# Mutational analysis of a minibinder against pyridoxamine phosphate oxidase

The target was pyridoxamine phosphate oxidase from Lentisphaera, possibly represented here by a single domain. Its site comprised a helical surface and the neighbouring strands and loops, and the binder was a helical miniprotein of 93 residues.

Target sequence: MNIEIPSTALETAETLRDFCLLQLNEAGKKPRHPWRLATLALCDQNGSPLCMKIVLRDFHKGTLTFFTDQRSAKIQSLEAKPEVSLCFYNADLGLQFTALCSVSIHHQDLICQAYWKKLSESSKTCYAASPSPGAALKQPFSFSNQDSCELPYDNFAVIKCAIRKIDILCLNPKGNIRAMGDFVKPSSITWAAP

Starting binder sequence: SSEIEKILEKAKEASKRGDAEEIKRLLKEAREIMKEQQINDDQSREQLIQILKYAVKVFKNDKKIKDLLIDAVLDVNQKEVEKALERIEKVTQ

Predicted complex (target, then binder):
């Protein structure tokens, strides 16, 4: 899709922020939105950086929602340090949105139940795999119907990322634009040097 | 809020007895207070979530009511208190 950032979105740092929030809302609903697939950065238990792609599932009032396998190594890291950075990039717009977030993890609670009941059956099968994510294998993984994980819900976890700070970068050959701010009360955003 | 905290304590006791009618009354009372005072602070939302958890225990065998209560928990967690209160209204009817 050939789109440009609307000129009305660039009138103030606040209108640029609000444009980005609308993009996040759309990405939570639309599987093919460029911001559906985010880059997640966190620290492991030893302080080493970890970086991966993760799929945005929902966005409401400053909180980003992701799904993961409870057995995943990222869960242990987030339990130890519940802070992440998330980066969304739209190459067609030249638009980067970075958020520093505090994290809460939901597993086998009512929040998990609410999201689990909304998942398609095909999406649920991702959590049925017998070997946990990252387990060593002698050959490439193939589907198996014999694992003891007959209840894939037990492996389903929800990660809620509450935005605390934001950094917006618009890339433009005629001059880059940047806005930075806090997303907690009181929220603020200002233009910044790119 | 102190009013919602009092309702929470009563909901805990009603849940121990399985008192479905008292849980509905307490949900209605919590809804009225939060709607009238437009309450949406972090502490009160957490208190409402706890009340809803006790209600889920009481209505665990009523799929329609249980689903409404679980959806309300998610709405409160998402700071969508007004949506949650609409679901609570349906439960109390």
């Amino acid at each position: 899709m050939n789109i440009e950032i609307p000129s009305t979105a660039l009138e103030t740092a606040e209108t640029l922020r609000d444009f980005c929030l609308l993009q996040l809302n759309e990405a939570g609903k639309k599987p093919r939105h460029p911001w559906r697939l985010a880059t997640l950065a966190l620290c492991d238990q030893n302080g080493s950086p970890l970086c991966m792609k993760i799929v945005l599932r929902d966005f409401h009032k400053g909180t980003l929602t992701f799904f993961t396998d409870q057995r995943s190594a990222k869960i242990q890291s987030l339990e130890a340090k519940p802070e992440v950075s998330l980066c969304f990039y739209n190459a067609d717009l030249g638009l980067q949105f970075t958020a520093l977030c505090s994290v809460s993890i939901h597993h086998q609670d009512l929040i998990c139940q609410a999201y689990w009941k909304k998942l398609s059956e095909s999406s649920k099968t991702c959590y049925a795999a017998s070997p946990s994510p990252g387990a060593a294998l002698k050959q490439p993984f193939s589907f198996s119907n014999q694992d003891s994980c007959e209840l894939p819900y037990d492996n389903f976890a929800v990660i809620k990322c509450a935005i605390r700070k934001i950094d917006i970068l618009c890339l433009n050959p005629k001059g880059n634009i940047r806005a930075m701010g806090d997303f907690v009360k009181p929220s603020s955003i200002t233009w910044a040097a790119p | 809020s102190s009013e919602i905290e009092k309702i929470l304590e009563k909901a805990k006791e009603a849940s121990k007895r399985g008192d479905a009618e008292e849980i509905k009354r307490l949900l209605k009372e919590a809804r009225e207070i939060m709607k009238e005072q437009q309450i949406n602070d972090d502490q009160s939302r957490e208190q409402l979530i706890q009340i809803l958890k006790y209600a889920v225990k009481v209505f665990k065998n009523d799929k329609k009511i249980k689903d409404l209560l679980i959806d309300a928990v998610l709405d409160v967690n998402q700071k969508e208190v007004e949506k949650a209160l609409e679901r609570i209204e349906k439960v109390t009817q």

All structures and binding effects described here, however plausible, were computed rather than measured.

In the starting model, Lys53 and Val56 of binder helix 3 and Val73 of helix 4 gathered around target Leu110. Also on helix 4, Ile70 rested against target Gln113 and Ala114, Asp71 formed a salt bridge with target Lys117, and Leu74 lay against target Ile111, Ala114 and Tyr115. Binder Asn77, Gln78, Lys79 and Glu80 reached a more polar region, which included target Asp58, His60, Lys61 and Lys160. Each round introduced mutations into the best design so far, termed the parent, and was judged against it.

## Round 1: p.Ile70Val + p.Leu74Met

All told, the p.Ile70Val + p.Leu74Met variant was predicted to bind the target far more weakly. No reliable complex was obtained, and the starting design remained the parent. Both original side chains met target Ala114, so shortening one while making the other more flexible may have loosened the fit between the helices.

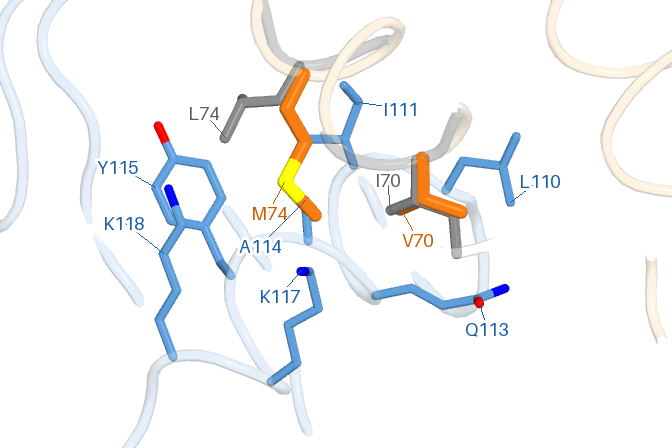
Binder p.Ile70Val + p.Leu74Met near target Gln113, Ala114 and Tyr115, with old side chains in gray, new ones in orange and target residues in blue. Throughout, dashed lines are the polar contacts of just the one model drawn; a bond that most other predictions lack is treated as absent in the text.

## Round 2: p.Val73Ala + p.Asn77Phe

When p.Val73Ala + p.Asn77Phe was applied, predicted binding went up, and the variant became the parent. Binder Ala73 still reached target Leu110. Binder Phe77 gave up the hydrogen bond to target Lys160 and lay against His106, Ile111 and Lys160, suggesting that broader packing offered some compensation. Elsewhere, binder Glu80 gained a hydrogen bond to target His60, while binder Lys53 drew back from target Leu110 and binder Lys79 lost its backbone hydrogen bond to target Lys61. Neither mutation could be credited alone.

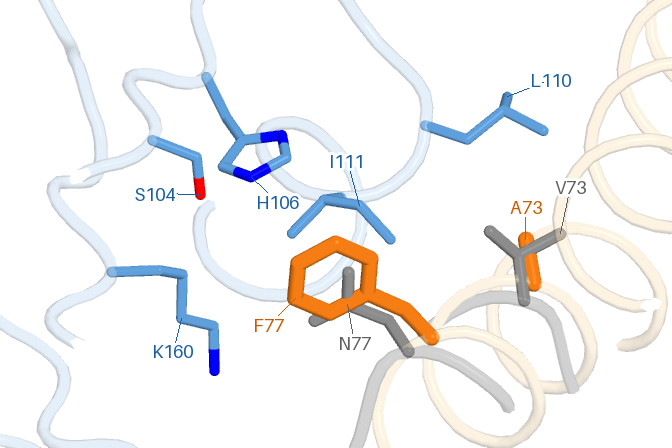
Binder p.Val73Ala + p.Asn77Phe with target His106, Leu110, Ile111 and Lys160.

## Round 3: p.Lys53Met + p.Lys79Gly

Relative to the parent, p.Lys53Met + p.Lys79Gly was predicted to be highly detrimental to binding and was not kept. Binder Met53, like the lysine, only grazed target Leu110, and Gly79 in the binder loop regained the backbone hydrogen bond to target Lys61. These contacts did not explain the decline, although glycine may have made the loop too mobile.

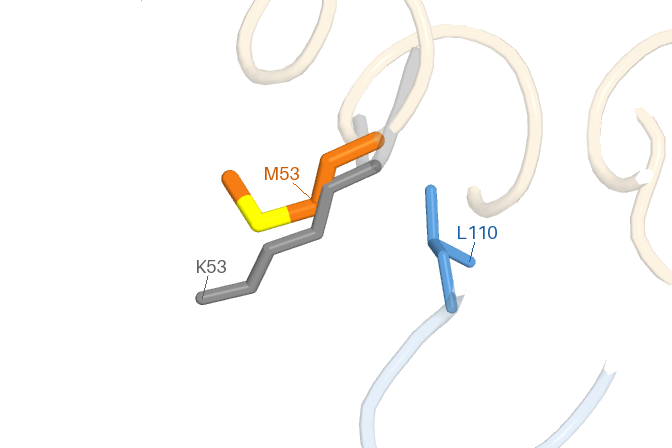
Binder p.Lys53Met beside target Leu110.

## Round 4: p.Ile70Phe + p.Ala73Glu

The modelled interaction between the target and the p.Ile70Phe + p.Ala73Glu variant suffered severely. The binder could not be placed with confidence, and the parent was retained. An aromatic ring may have crowded target Gln113 and Ala114, where isoleucine had fitted, while a carboxylate against target Leu110 would be costly to remove from water.

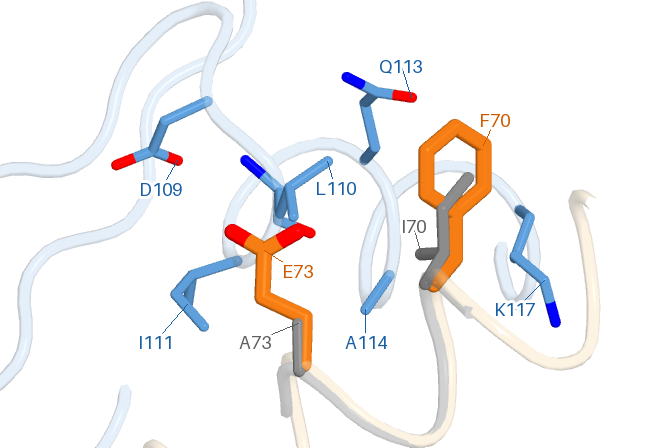
Binder p.Ile70Phe + p.Ala73Glu with target Leu110, Gln113 and Ala114.

## Round 5: p.Ala73Tyr + p.Glu80Tyr

Overall, the p.Ala73Tyr + p.Glu80Tyr variant was expected to bind much more weakly and was set aside. Its binding mode was uncertain. Binder Glu80 had hydrogen-bonded to target His60 and formed a salt bridge with target Lys61, a charge pairing that tyrosine cannot supply. Binder Tyr73 may also have been too large for the space beside target Leu110.

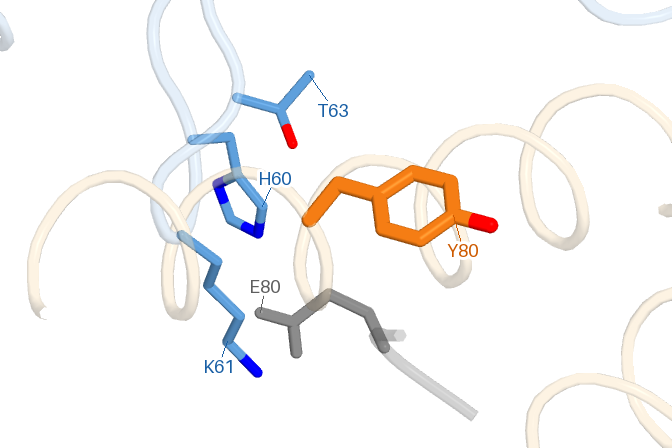
Binder p.Glu80Tyr near target His60 and Lys61.

## Round 6: p.Ile70Val + p.Phe77Arg

With p.Ile70Val + p.Phe77Arg, computed binding went down sharply, leaving the parent in place. No dependable structure of the complex emerged. Arginine would bring a positive charge close to target Lys160, where the binder's phenyl ring had rested, and valine would offer less surface to target Gln113 and Ala114. Either could have contributed.

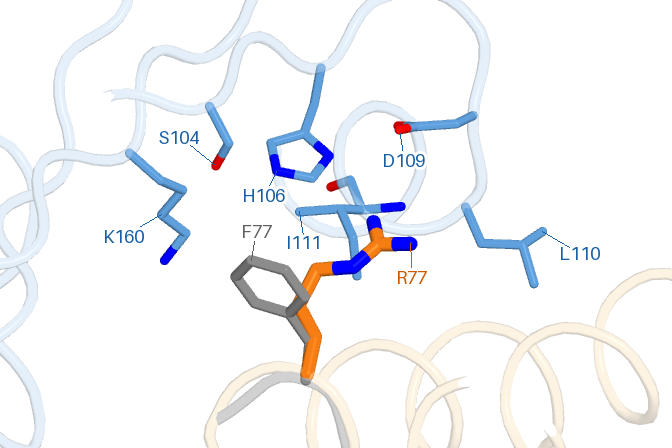
Binder p.Phe77Arg among target His106, Ile111 and Lys160.

## Round 7: p.Ile70Ser + p.Leu74Trp

The p.Ile70Ser + p.Leu74Trp pair was predicted to be very damaging to binding and was discarded. Without a trustworthy model, the cause could only be inferred. Serine would remove much of the nonpolar surface facing target Gln113 and Ala114, and tryptophan might not fit where leucine had met target Ile111, Ala114 and Tyr115.

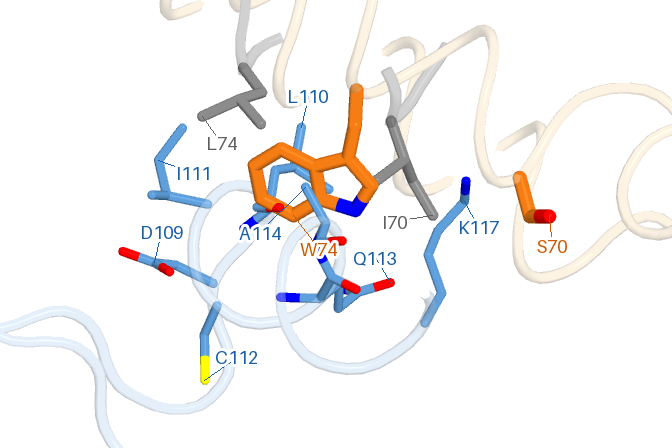
Binder p.Ile70Ser + p.Leu74Trp with target Ile111, Gln113 and Ala114.

## Round 8: p.Val56Trp + p.Glu80Leu

The predicted interaction of the p.Val56Trp + p.Glu80Leu variant with the target suffered greatly, and the parent stood. The variant's position on the target was unresolved. Leucine could reproduce neither the glutamate's hydrogen bond to target His60 nor its salt bridge to target Lys61, and tryptophan may have overfilled the space that valine occupied beside target Leu110.

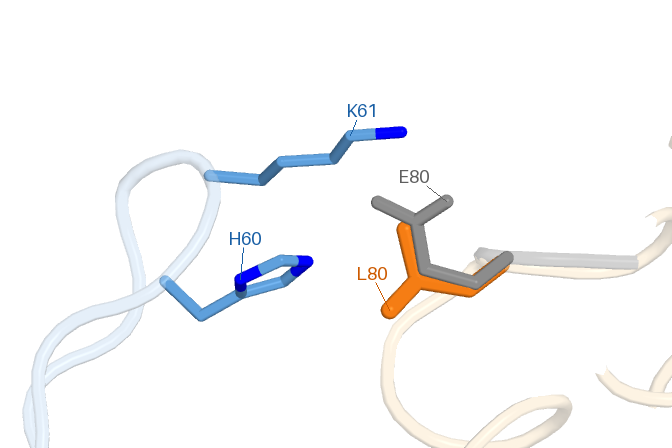
Binder p.Glu80Leu beside target His60 and Lys61.

## Round 9: p.Val56Asn + p.Phe77Asn

All told, the p.Val56Asn + p.Phe77Asn variant was predicted to bind far more strongly, and it became the parent. Binder Asn56 kept the contact with target Leu110. The restored binder Asn77 exchanged the ring's broad packing for contact with target Ile111 and a hydrogen bond to target Lys160. Binder Asp67 gained a salt bridge with target Lys117 and binder Lys79 recovered its backbone hydrogen bond to target Lys61, although binder Leu74 lost contact with target Ile111.

This design differed from the start only by p.Val56Asn + p.Val73Ala, so phenylalanine was not required for a predicted improvement. The changes at unmutated positions suggested a small resettling of the binder, but the contribution of each mutation remained unknown.

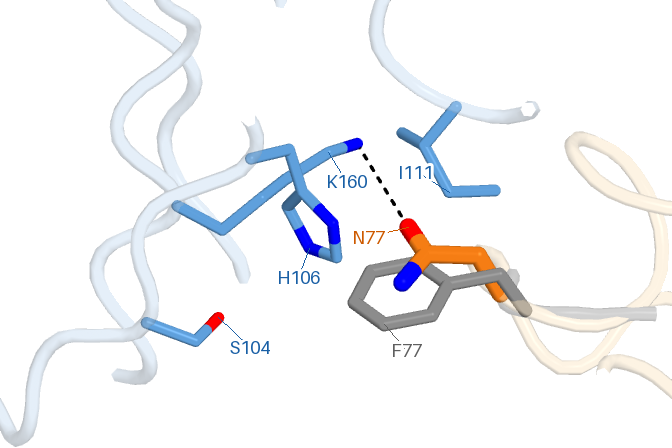
Binder p.Phe77Asn with target His106, Ile111 and Lys160.

## Round 10: p.Asn77Tyr + p.Glu80Thr

When p.Asn77Tyr + p.Glu80Thr was introduced, predicted binding fell steeply, and neither mutation was kept. No convincing complex was found. The pair removed both the amide that bonded to target Lys160 and the carboxylate that engaged target His60 and Lys61, which probably left the polar end of the site poorly matched.

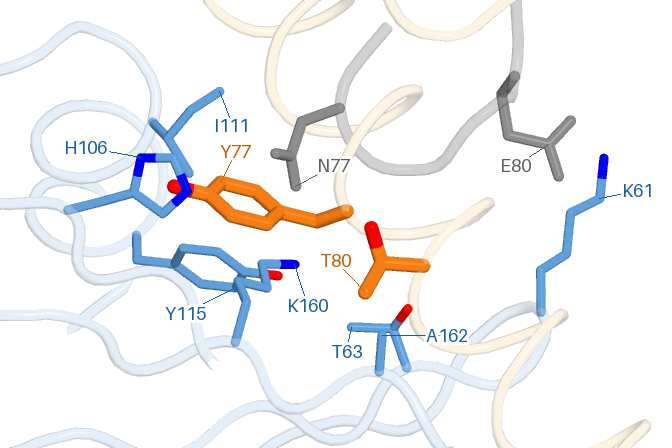
Binder p.Asn77Tyr + p.Glu80Thr near target Lys61, Ile111 and Lys160.

## Round 11: p.Asn77Met + p.Gln78His

Compared with the parent, p.Asn77Met + p.Gln78His was computed to be strongly detrimental and was rejected. Its docking was uncertain. Binder Gln78, at the end of helix 4, had hydrogen-bonded to target Asp58 and Tyr115 while resting on target His60. The shorter, stiffer histidine may have missed those partners, and methionine would be a poor substitute for the amide bonded to target Lys160.

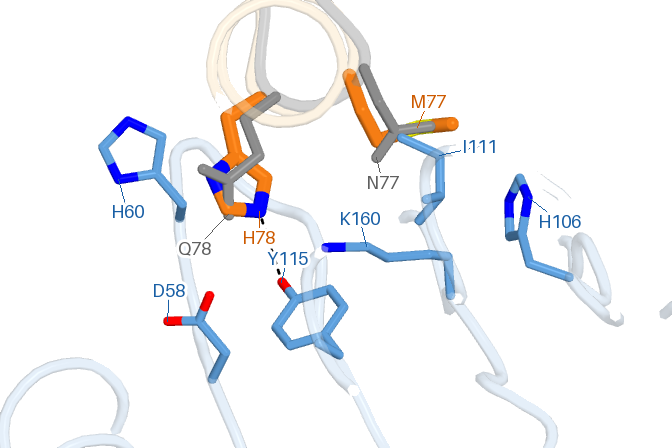
Binder p.Asn77Met + p.Gln78His with target Asp58, His60, Tyr115 and Lys160.

## Round 12: p.Lys53Val + p.Gln78Asp

For the p.Lys53Val + p.Gln78Asp variant, the modelled interaction suffered heavily, so the parent was kept. No well-defined binding mode resulted. Because binder Lys53 had only brushed target Leu110, the likelier cause was binder Asp78, which would shorten the reach of the side chain and set a negative charge near target Asp58. The mutations were not tested separately.

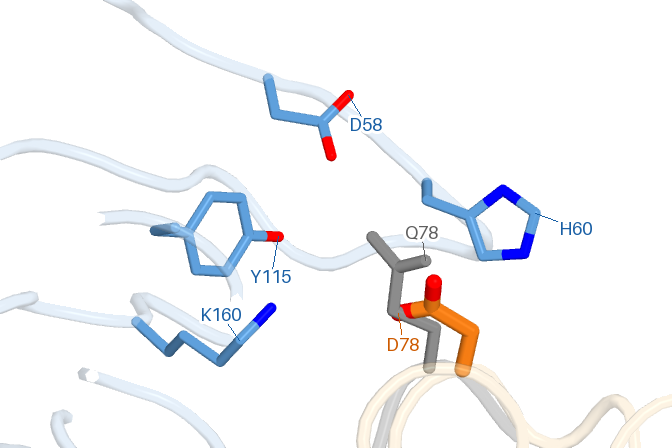
Binder p.Gln78Asp near target Asp58, His60 and Tyr115.

## Round 13: p.Ile70Trp + p.Leu74Tyr

On the whole, the p.Ile70Trp + p.Leu74Tyr variant was expected to bind far more weakly and was not pursued. It could not be positioned reliably. The small target Ala114 allowed the parent's aliphatic side chains to approach the target helix closely, and bulky aromatic replacements may have held the helices apart.

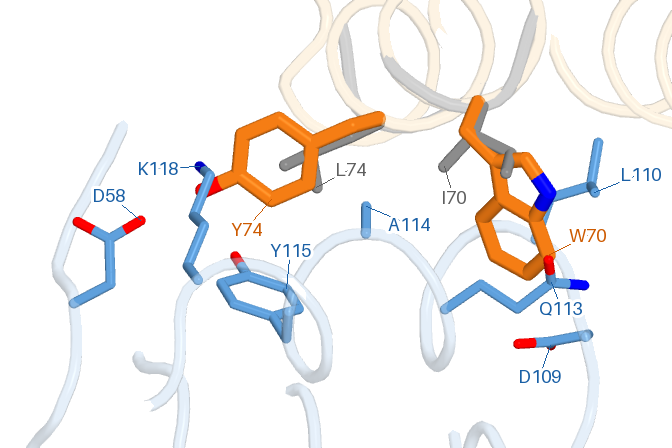
Binder p.Ile70Trp + p.Leu74Tyr with target Gln113, Ala114 and Tyr115.

## Round 14: p.Leu74Ile + p.Lys79Glu

Applying p.Leu74Ile + p.Lys79Glu lowered predicted binding greatly, and the parent was unchanged. The geometry of the complex was left in doubt. Isoleucine branches closer to the backbone than leucine and may have fitted target Ala114 and Tyr115 less well. Binder Lys79 had bonded to target Lys61 through its backbone, so that contact did not reveal the effect of reversing its charge.

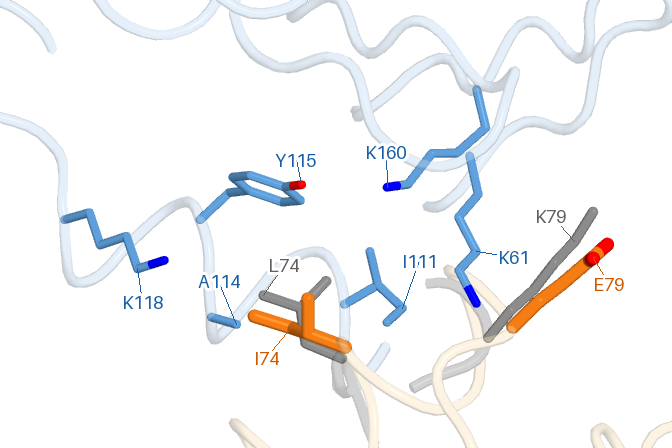
Binder p.Leu74Ile + p.Lys79Glu near target Lys61, Ala114 and Tyr115.

## Round 15: p.Lys53Ile + p.Ala73Met

Relative to the parent, p.Lys53Ile + p.Ala73Met was predicted to be highly unfavourable and was dropped. Although both mutations added nonpolar character near target Leu110, no credible complex was modelled. Methionine, like glutamate and tyrosine before it, may have exceeded the room at binder position 73, which had accommodated valine and alanine.

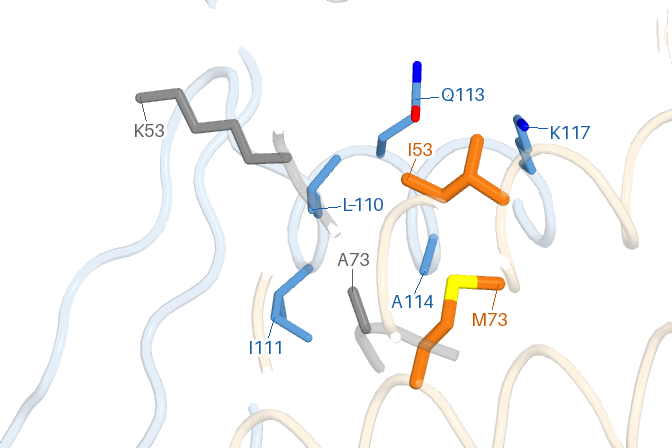
Binder p.Lys53Ile + p.Ala73Met with target Leu110, Ile111 and Gln113.

## Round 16: p.Ser44Ala + p.Leu74Val

The computed interaction between the target and the p.Ser44Ala + p.Leu74Val variant suffered badly, and the parent was retained. The variant had no secure placement. Ser44, in binder helix 3, had made no consistent target contact, so the simpler inference was that valine fell short of target Ala114 and Tyr115. An indirect effect of binder Ala44 could not be excluded.

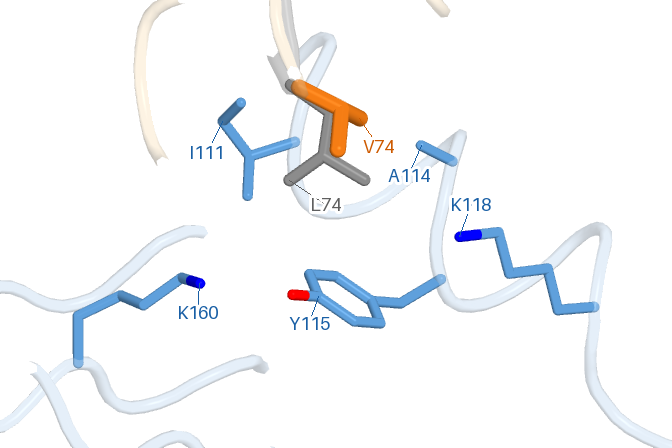
Binder p.Leu74Val beside target Ile111, Ala114 and Tyr115.

## Round 17: p.Lys53Glu + p.Asp67Met

All told, the p.Lys53Glu + p.Asp67Met variant was predicted to bind more strongly and became the parent. Whereas the lysine had scarcely reached the target, binder Glu53 lay against target Asp109 and Leu110 and hydrogen-bonded to the Leu110 backbone. Exposed backbone amides at the start of a helix suit a carboxylate, which may have offset the like charge of target Asp109 nearby.

On binder helix 4, Met67 replaced a salt bridge to target Lys117 with packing, while binder Asp71 still paired with that lysine. Binder Lys79 also gained packing against target Lys61 and a hydrogen bond to its backbone. The improvement could be assigned only to the two mutations together.

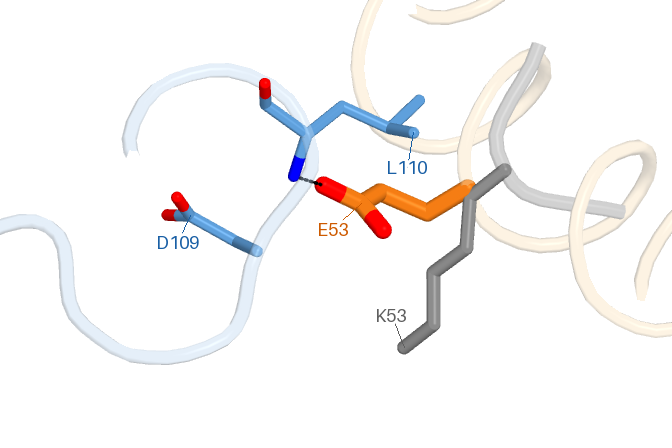
Binder p.Lys53Glu beside target Asp109 and Leu110.

## Round 18: p.Ile70Val + p.Leu74Arg

When p.Ile70Val + p.Leu74Arg was applied, expected binding went down sharply, and the pair was not adopted. The model gave no reliable arrangement of the two proteins. Arginine would replace leucine's nonpolar contact with target Ala114 and Tyr115 by a positive charge near target Lys117 and Lys118, while valine may again have thinned the neighbouring packing.

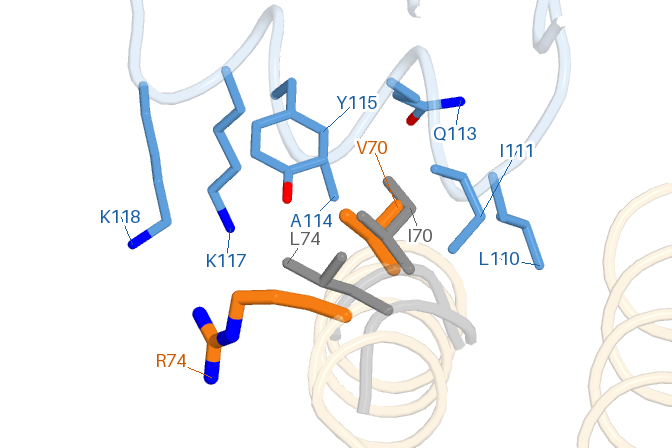
Binder p.Ile70Val + p.Leu74Arg with target Ala114, Tyr115, Lys117 and Lys118.

## The resulting design: p.Lys53Glu + p.Val56Asn + p.Asp67Met + p.Val73Ala

The best design overall came from round 17 and carried forward binder Ala73 from round 2 and Asn56 from round 9. Its interface was modelled with confidence, and it was predicted to bind far better than the start.

Final binder sequence: SSEIEKILEKAKEASKRGDAEEIKRLLKEAREIMKEQQINDDQSREQLIQILEYANKVFKNDKKIKMLLIDAALDVNQKEVEKALERIEKVTQ

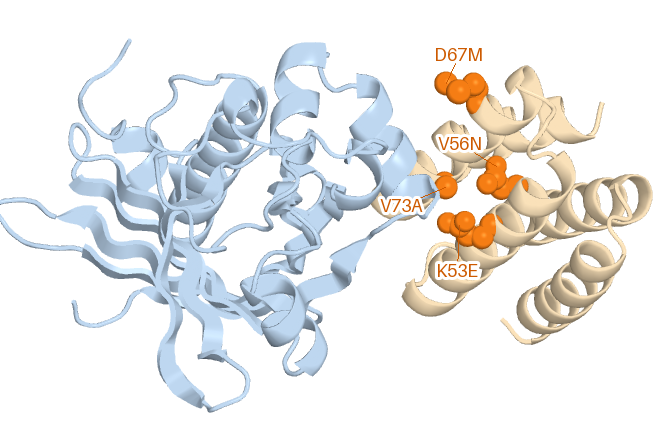
The whole final complex, with the target in pale blue, the binder in pale orange and side chains that differ from the start as orange spheres.

## What the predictions favoured

Binder helix 4 carried most of the interface. The predictions favoured medium-sized aliphatic side chains at its centre, with binder Ile70 against target Gln113 and Ala114 and binder Leu74 against target Ala114 and Tyr115. Every variant that altered either fared far worse, even with conservative substitutions, although each carried two mutations. Around target Leu110, the preferred binder combination was a small Ala73, a compact Asn56 and a Glu53 able to bond to the backbone. Target Lys117 was met by the charge of binder Asp71 and the nonpolar chain of binder Met67.

At the polar end, the predictions favoured amides and a carboxylate. Binder Asn77 bonded to target Lys160, binder Gln78 to target Asp58, and binder Glu80 to target His60 and Lys61, with binder Lys79 adding backbone-mediated hydrogen bonds to Lys61. Phenylalanine was also tolerated at binder position 77 in one background, whereas variants with tyrosine, methionine or arginine there fared poorly.

Within the limits of paired mutations, the predictions argued against reshaping or charging binder positions 70 and 74, placing large side chains at 56 or 73, replacing the glutamine at 78, or removing the negative charge at 80.